User: H71 is the only histidine in the patch of the target that this binder covers, and it sits beside P72 where a helix runs out. The target is an anti-sigma factor antagonist, possibly one domain of it. The binder is a 71-residue minibinder whose V10 touches H71, along with the target's Y67 and A68. I'd like to go through mutations to the binder one design at a time.
Target sequence: MAIIQSERDGVFIFKLDGKIIAPDVQELTDVVQNALSQANDSPKLVFDFKDVTGMDSSGLGALMKIYAAIHPLGGTIAVINVNKHVKNLIVMARLITVFRNFESEDEAIWELLNPPPESPQ
Starting binder, the first reference: SSMSIEEIIVILEPLLKKVEKTKLSEEDKEYVYELLDFLEKQIEEEEEEASEEEIEELEELIERIKSILNQ

Predicted structure:
């Protein structure tokens, strides 16, 4: 697995290449943790799945752990270019609203920087 | 690499709320069971560090979600 990290408008972008499976999952969590050590309040992360060819339960677990770590900080996660190889992630994002799914990097960054008003209770 | 009790709760609580409010398709239920299996493994890895009471509470949340899915 390869990870290309960048930053745009204060949003961390992680372009993932290959399969998100053990043992490579630890590298993903380490890269994200290092980026978060530089983060301000409310870290905003984008994961780009364009070149991802597979993901298993350990990969999904790593993304869930990242979410759980940043959620108390007011952090948010967007995913883009979700494809047929990570279809389970799409279902999870829809079911529990953990990941915000967008069509492009530009859309994801704009939406994370301009969050919708809080939902009525 | 294991999740703490608090991290597991961050996932389980919104999942419970979702399944309480929404009738899931059979395909969606299958994905929820996969997530629950993952979280149960995380709980097992944390058993030595967490109190028996904390573990029981997490397992009860999981069983409640399963109960709703079986309706």
């Amino acid at each position: 697995m390869a990870i290309i990290q960048s930053e745009r408008d204060g949003v961390f972008i992680f372009k993932l290449d290959g399969k998100i499976i053990a043992p490579d999952v630890q590298e993903l969590t380490d890269v994200v943790q290092n980026a978060l050590s530089q983060a301000n309040d409310s870290p905003k992360l984008v994961f780009d799945f364009k070149d991802v060819t597979g993901m298993d339960s350990s990969g999904l677990g790593a993304l869930m752990k990242i979410y759980a770590a940043i959620h108390p900080l007011g952090g948010t996660i967007a995913v883009i270019n979700v494809n047929k190889h990570v279809k389970n992630l799409i279902v999870m994002a829809r079911l529990i609203t953990v990941f915000r799914n967008f069509e492009s990097e530009d859309e994801a960054i704009w939406e994370l920087l301009n969050p919708p008003p809080e939902s009525p209770q | 690499s294991s999740m703490s009790i608090e991290e597991i709760i961050v996932i389980l609580e919104p999942l419970l709320k979702k399944v309480e409010k929404t009738k899931l398709s059979e395909e969606d239920k299958e994905y929820v069971y996969e997530l629950l299996d993952f979280l149960e493994k995380q709980i097992e890895e944390e058993e030595e560090e967490a109190s028996e009471e904390e573990i029981e509470e997490l397992e009860e949340l999981i069983e409640r979600i399963k109960s709703i899915l079986n309706q």
What are the answers based on?

Reply: On computation alone: the structures are modelled, and each effect on binding is inferred from how a structure prediction model scores the interface. Nothing here is measured. Each design is compared with the reference, the best design so far.

User: Start with I11T. I11 is in the binder's first helix and packs against the target's M64. What does threonine do there?

Reply: Computed binding goes down, so the reference keeps I11. The model no longer places the binder with confidence, so there are no new contacts to read. A likely reason is polarity: threonine is less greasy than isoleucine, and M64 is a hydrophobic neighbour.

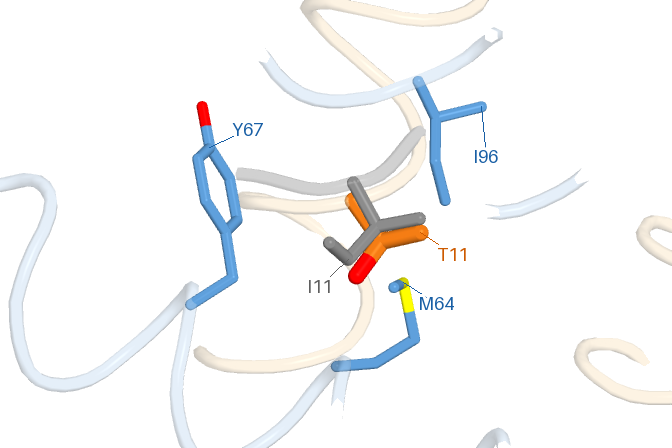
Close-up of I11T, with the old side chain gray, the new one orange and the target's M64, Y67 and I96 blue. The close-ups each come from a single predicted structure, whose polar contacts are dashed; the text goes by what most predictions agree on, which may be fewer bonds.

User: Now L15W/E34K/L35Y. L15, in helix 1, packs on the target's I96. In helix 2, E34 just reaches N88, and L35 makes slight contact with M64, M92 and I96.

Reply: This triple mutant is a poorer predicted binder, and none of it is kept. The binding pose becomes uncertain at all three positions. Two leucines give way to bulkier aromatic rings, which may not fit the space, but the three changes can't be told apart.

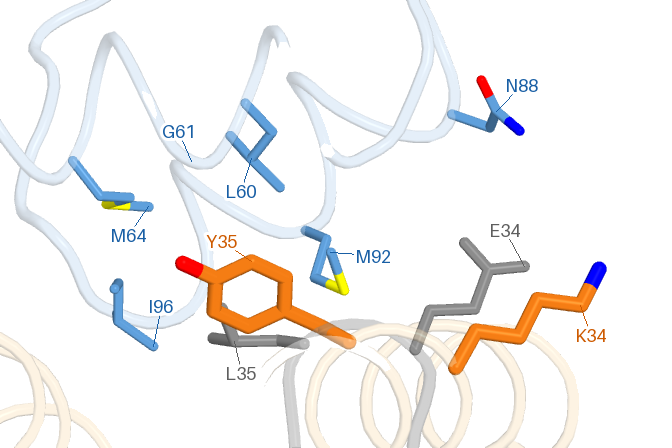
Close-up of L35Y and E34K, with the target's L60, G61, M64, N88, M92 and I96 in blue.

User: What about K18A? K18 is further along helix 1, and its long side chain lies against the target's L95.

Reply: Computed binding goes up by a wide margin, and K18A joins the reference. A18 still packs on L95, and the binder's T22 now does too. Since this mutation is alone, the gain is its own. Probably a small, uncharged side chain suits a leucine better than a charged lysine does.

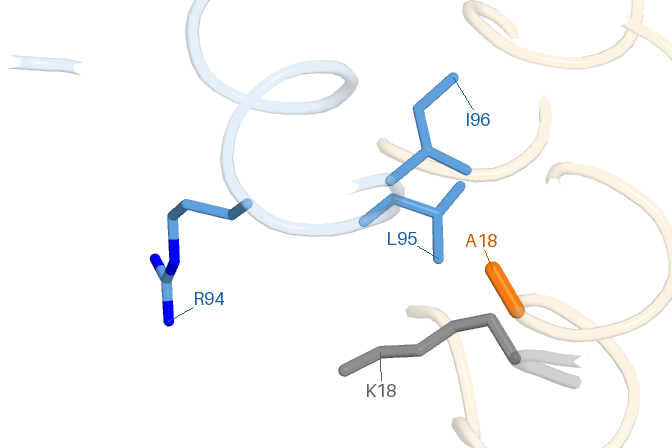
Close-up of K18A beside the target's R94, L95 and I96.

User: Next, V10I/D28E. V10 covers Y67, A68 and H71 of the target, while D28, in helix 2, packs on V91.

Reply: The pair is a better predicted binder, and both mutations are carried forward. I10 keeps V10's contacts and adds P72. E28 stays on V91 and forms a salt bridge with the target's R94. Each residue is one carbon group longer than the old one, which may explain the extra reach, but the design doesn't show which mutation matters more.

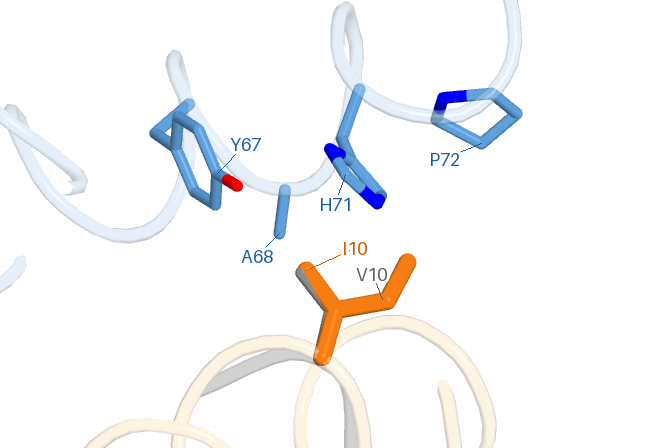
Close-up of V10I against the target's Y67, A68, H71 and P72.

User: Consider E7R/L24F. E7, early in helix 1, packs on the target's A68. L24, in the loop between helices 1 and 2, packs on L95.

Reply: Computed binding goes down, and the reference is unchanged. R7 spreads over A68 and A69, F24 stays on L95, and the binder's F38 picks up K65. In exchange, T22 leaves L95 and L35 leaves M64. One possible cost is charge, because R7 puts a positive group in the neighbourhood of the target's K65. The effect of F24 can't be separated from it.

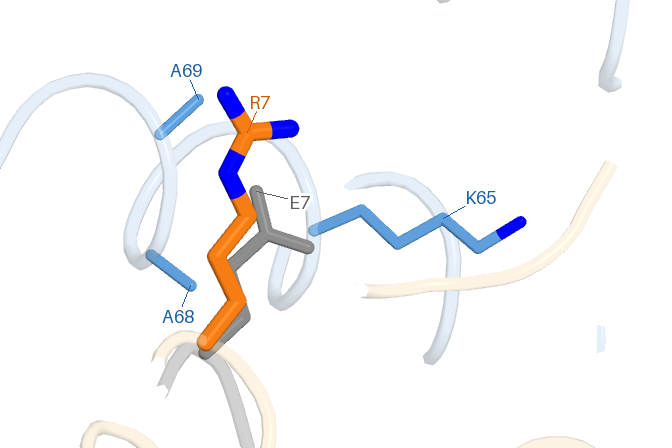
Close-up of E7R near the target's K65, A68 and A69.

User: Then I10V/L15R, which returns position 10 to valine. I10 touches Y67, A68, H71 and P72, and L15 packs on I96.

Reply: This is a much poorer predicted binder, so I10 and L15 stay. The model loses confidence in where the binder sits. Arginine's charge is a plausible problem next to a greasy residue like I96, though the valine may contribute.

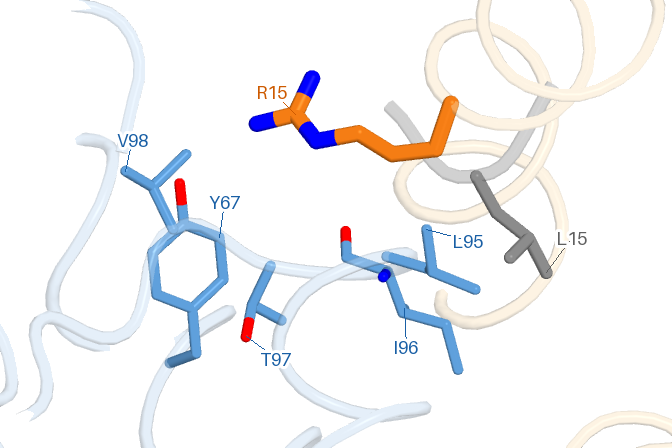
Close-up of L15R, with the target's Y67, L95, I96, T97 and V98 in blue.

User: How does S1A/I11L/E27T do? S1, at the start of the chain, makes a hydrogen bond to the target's K65 through its backbone. I11 now packs on M64, Y67 and A68, and E27, in helix 2, only grazes K87.

Reply: Computed binding falls sharply, and all three are dropped. A1 packs on K65 without that hydrogen bond, L11 keeps M64 and A68 but not Y67, and T27 has no lasting contact with the target. These losses look too modest to explain so large a drop, and the design can't say which mutation drives it.

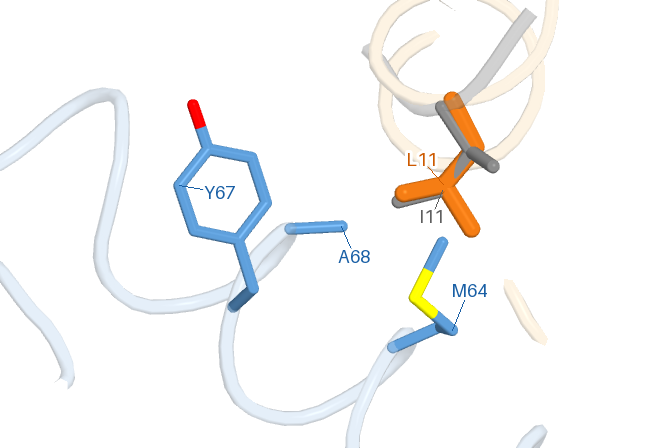
Close-up of I11L beside the target's M64, Y67 and A68.

User: And I11V by itself? The isoleucine still touches M64, Y67 and A68.

Reply: There is essentially no change in computed binding, so the reference keeps I11. V11 holds only M64, and the binder's L35 loses its own contact with M64. Valine is smaller but just as greasy, which may be why the lost contacts cost so little.

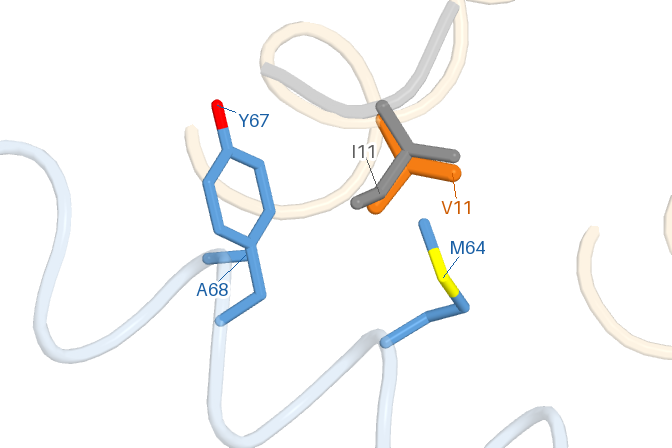
Close-up of I11V beside the target's M64, Y67 and A68.

User: Take T22R/Y31V/F38Q. T22, in the loop after helix 1, packs on L95. Y31 lies across K87, N88 and V91 of the target, and F38 packs on G61. Both of those are in helix 2.

Reply: Together they make a better predicted binder, and all three enter the reference. R22 hardly meets L95, V31 keeps N88 and V91, and Q38 moves to S57. The binder's L15 gains M92 and E27 gains V91, while E28 gives up its salt bridge with R94 and V32 loses M92. A polar glutamine plausibly suits S57 better than a phenylalanine would, but the gain belongs to the trio.

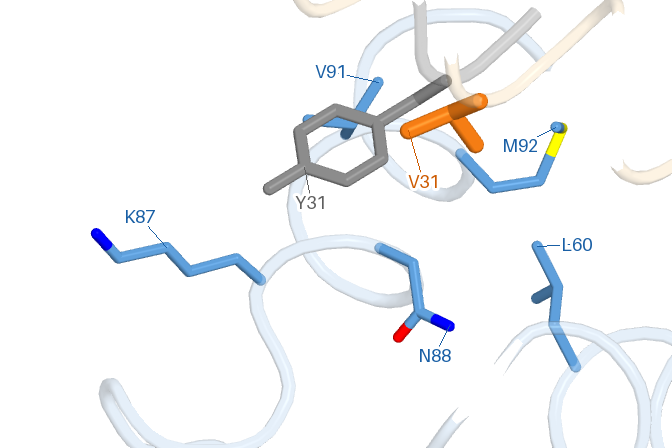
Close-up of Y31V, with the target's L60, K87, N88, V91 and M92 in blue.

User: Now I11W/Q38L. I11 packs on M64 and A68, and Q38 on S57.

Reply: Computed binding goes down, and neither mutation is kept. W11 reaches G61, M64 and K65, L38 remains on S57, V31 gains M92 and L35 gains L60, while L15 loses M92. So more contacts don't bring a better prediction here. Leucine offers nothing polar to S57, which may be part of it, and tryptophan's bulk may be another part.

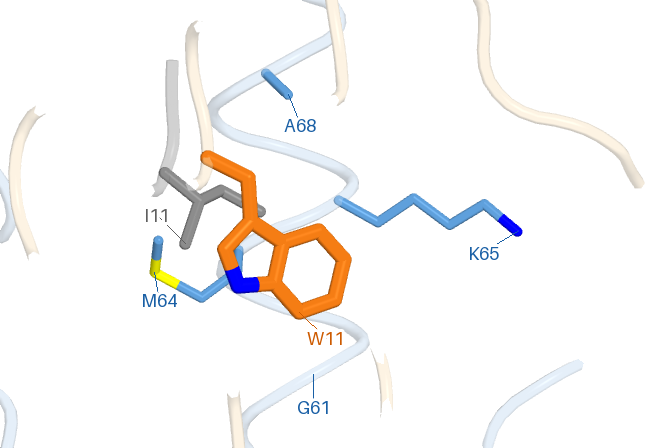
Close-up of I11W against the target's G61, M64, K65 and A68.

User: What happens with M3N/V31I? M3, in the loop before helix 1, packs on K65, and V31 packs on N88 and V91.

Reply: It is a far poorer predicted binder, and M3 and V31 remain. No reliable placement survives at either position. Asparagine is shorter and more polar than methionine, so it may cover K65's long side chain less well, but the isoleucine could equally be at fault.

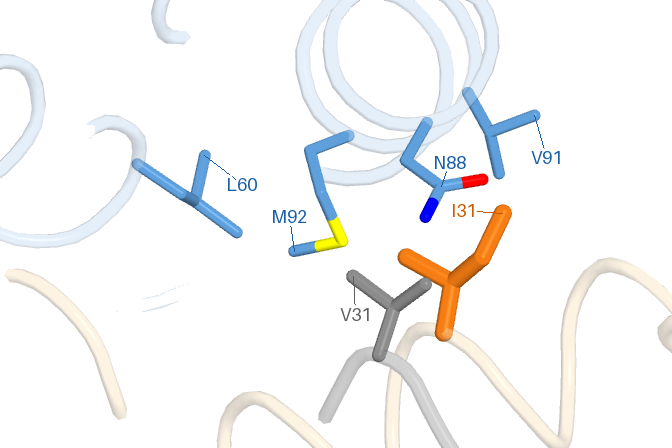
Close-up of V31I, with the target's L60, N88, V91 and M92 in blue.

User: P14Y/L35G changes both helices. P14 packs on the target's I96, and L35 on M64 and M92.

Reply: Computed binding drops heavily, and the reference stands. The model can't settle on a pose. Glycine has no side chain to put against M64 and M92, a likely source of trouble, although the tyrosine's share is unknown.

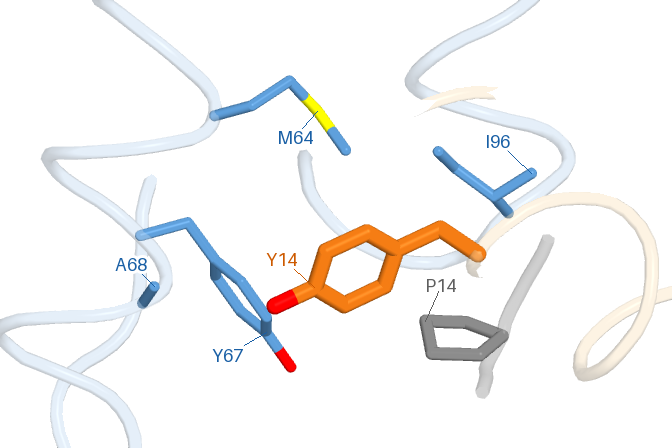
Close-up of P14Y near the target's M64, Y67, A68 and I96.

User: Try V31G alone, then, with V31 still on N88 and V91.

Reply: Computed binding goes down by a large amount, so V31 stays, and this time the blame falls on one mutation. G31 only brushes M92, and the whole binder shifts. M3 swaps K65 for S57 and S58, and E7 trades A68 for a salt bridge with K65, while S1 loses its backbone hydrogen bond to K65. The likeliest reason is that glycine leaves no greasy side chain to cover V91.

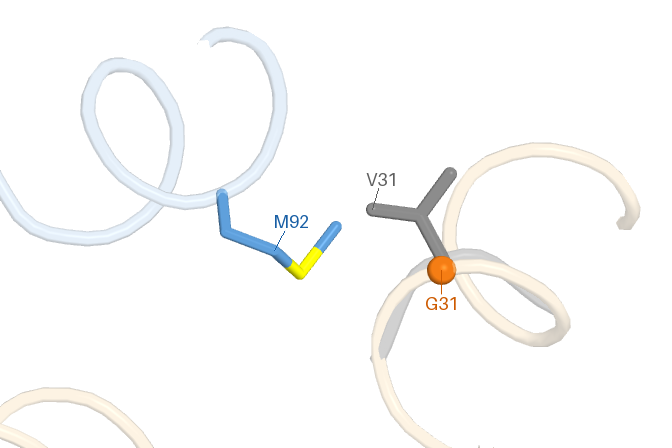
Close-up of V31G, with the old binder laid onto the new pose and the target's M92 in blue.

User: I11V comes back, now as I11V/K23P. I11 packs on M64 and A68. K23, in the loop between helices 1 and 2, has no lasting contact with the target.

Reply: This is a better predicted binder, and both mutations are carried forward. V11 keeps M64 and loses A68, and P23 touches nothing on the target. The contacts don't explain the gain. Proline is rigid and may steady the loop, but I11V was neutral against an earlier reference, not this one, so the credit stays shared.

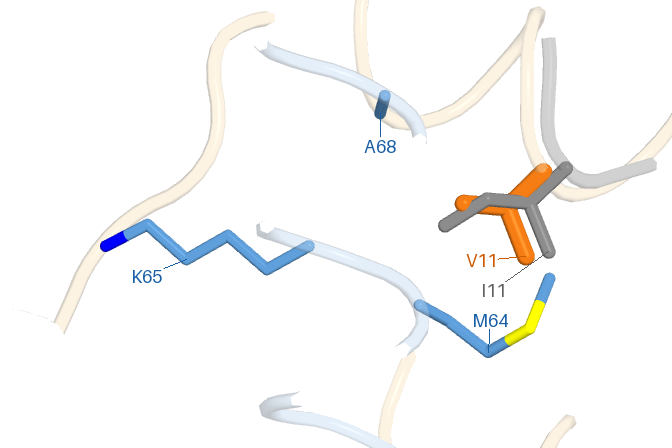
Close-up of I11V beside the target's M64, K65 and A68.

User: Back to position 7 with E7Y. The glutamate packs on A68.

Reply: Computed binding goes down, and E7 is retained. Y7 packs on both K65 and A68, yet S1 loses a backbone hydrogen bond to Q26 and M3 loses K65. Tyrosine also removes a negative charge near the positive K65, which may matter.

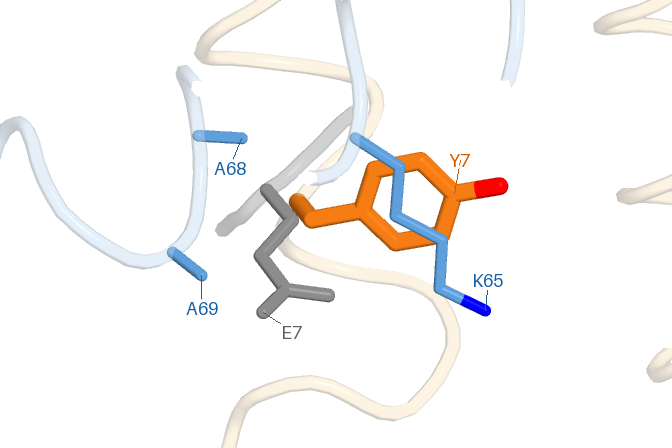
Close-up of E7Y near the target's K65, A68 and A69.

User: And M3W? M3 packs on K65.

Reply: The two are about level as predicted binders, so the reference keeps M3. W3 covers M64 as well as K65, and E7 gains a salt bridge with K65. Meanwhile Q38 gives up its packing on S57 and S58, and its side chain now hydrogen-bonds to the backbone of S57. Gains and losses may simply offset each other.

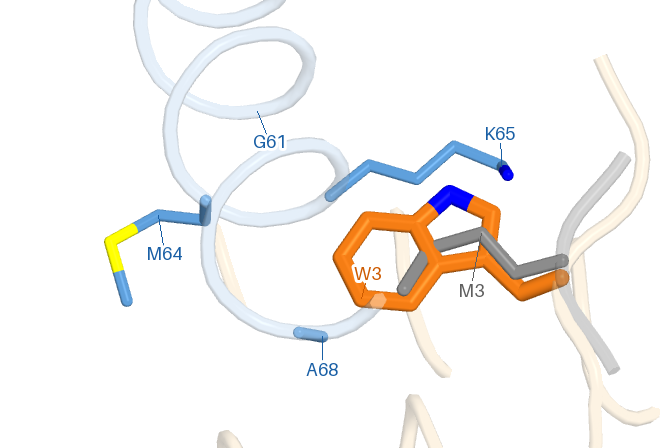
Close-up of M3W, with the target's G61, M64, K65 and A68 in blue.

User: What about E52P, in helix 3? E52 has no steady contact with the target.

Reply: Computed binding hardly moves, and E52 stays. P52 has no steady contact either, which fits a position away from the interface.

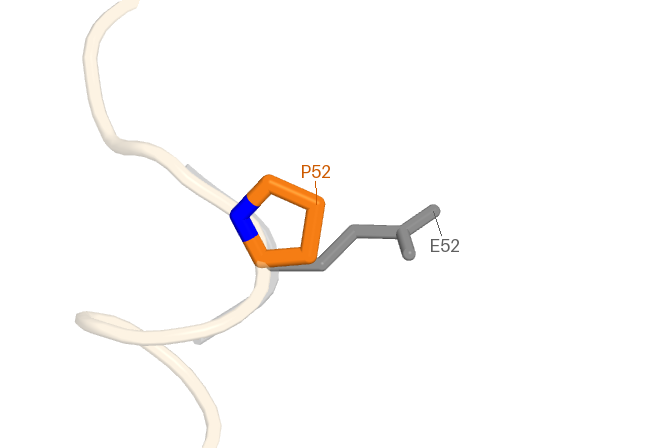
Close-up of E52P, where no target residue is close enough to be drawn.

User: Which design stands as the best overall?

Reply: The one with V10I, I11V, K18A, T22R, K23P, D28E, Y31V and F38Q. It is a far better predicted binder than the starting design, and its interface is modelled with confidence.
Best design: SSMSIEEIIIVLEPLLKAVEKRPLSEEEKEVVYELLDQLEKQIEEEEEEASEEEIEELEELIERIKSILNQ

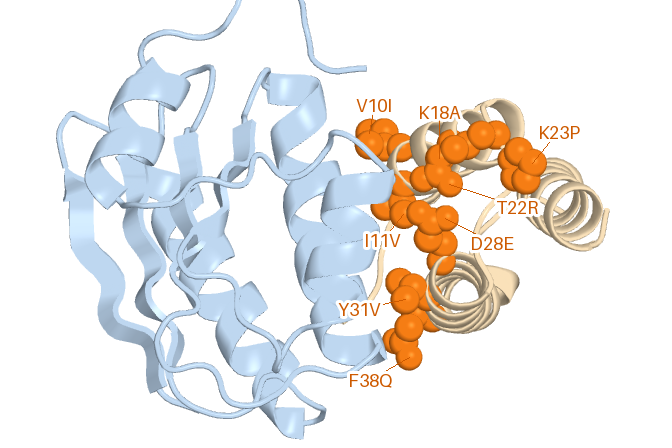
The whole complex, with the target pale blue, the binder pale orange and the side chains that differ from the start shown as orange spheres.

User: So what does this target want from a binder?

Reply: The predictions favor a mostly greasy surface with polar or charged groups at particular spots. On helix 1, I10 covers Y67, A68, H71 and P72, V11 meets M64, P14 meets I96 and V98, L15 meets M92, and A18 meets L95. Position 18 gives the clearest lesson: small and uncharged beats lysine. Position 11 accepts isoleucine or valine, while threonine alone is worse, and leucine and tryptophan appear only in designs that do worse.

On helix 2, V31 needs a real side chain against N88 and V91, since glycine alone is very costly. Valine arrives there in a successful trio, and isoleucine appears only in a failed pair. L35, on M64, is best left as leucine, though tyrosine and glycine were both tried in company. The same caution applies to L15, where tryptophan and arginine fail alongside other mutations, and to L24 on L95, where phenylalanine does.

For the polar spots, keep E7 near K65: tyrosine alone is worse, and arginine is worse in a pair. Glutamine at 38 suits S57 and S58, where its side chain can hydrogen-bond. E27 and E28 both pack on V91. At position 3, methionine and tryptophan do equally well over K65.

Avoid glycine at 31, and be wary of charge facing I96 or L95 and of added bulk that seems to promise more contacts. W11 and Y7 both touch new residues in designs that are predicted to bind less well.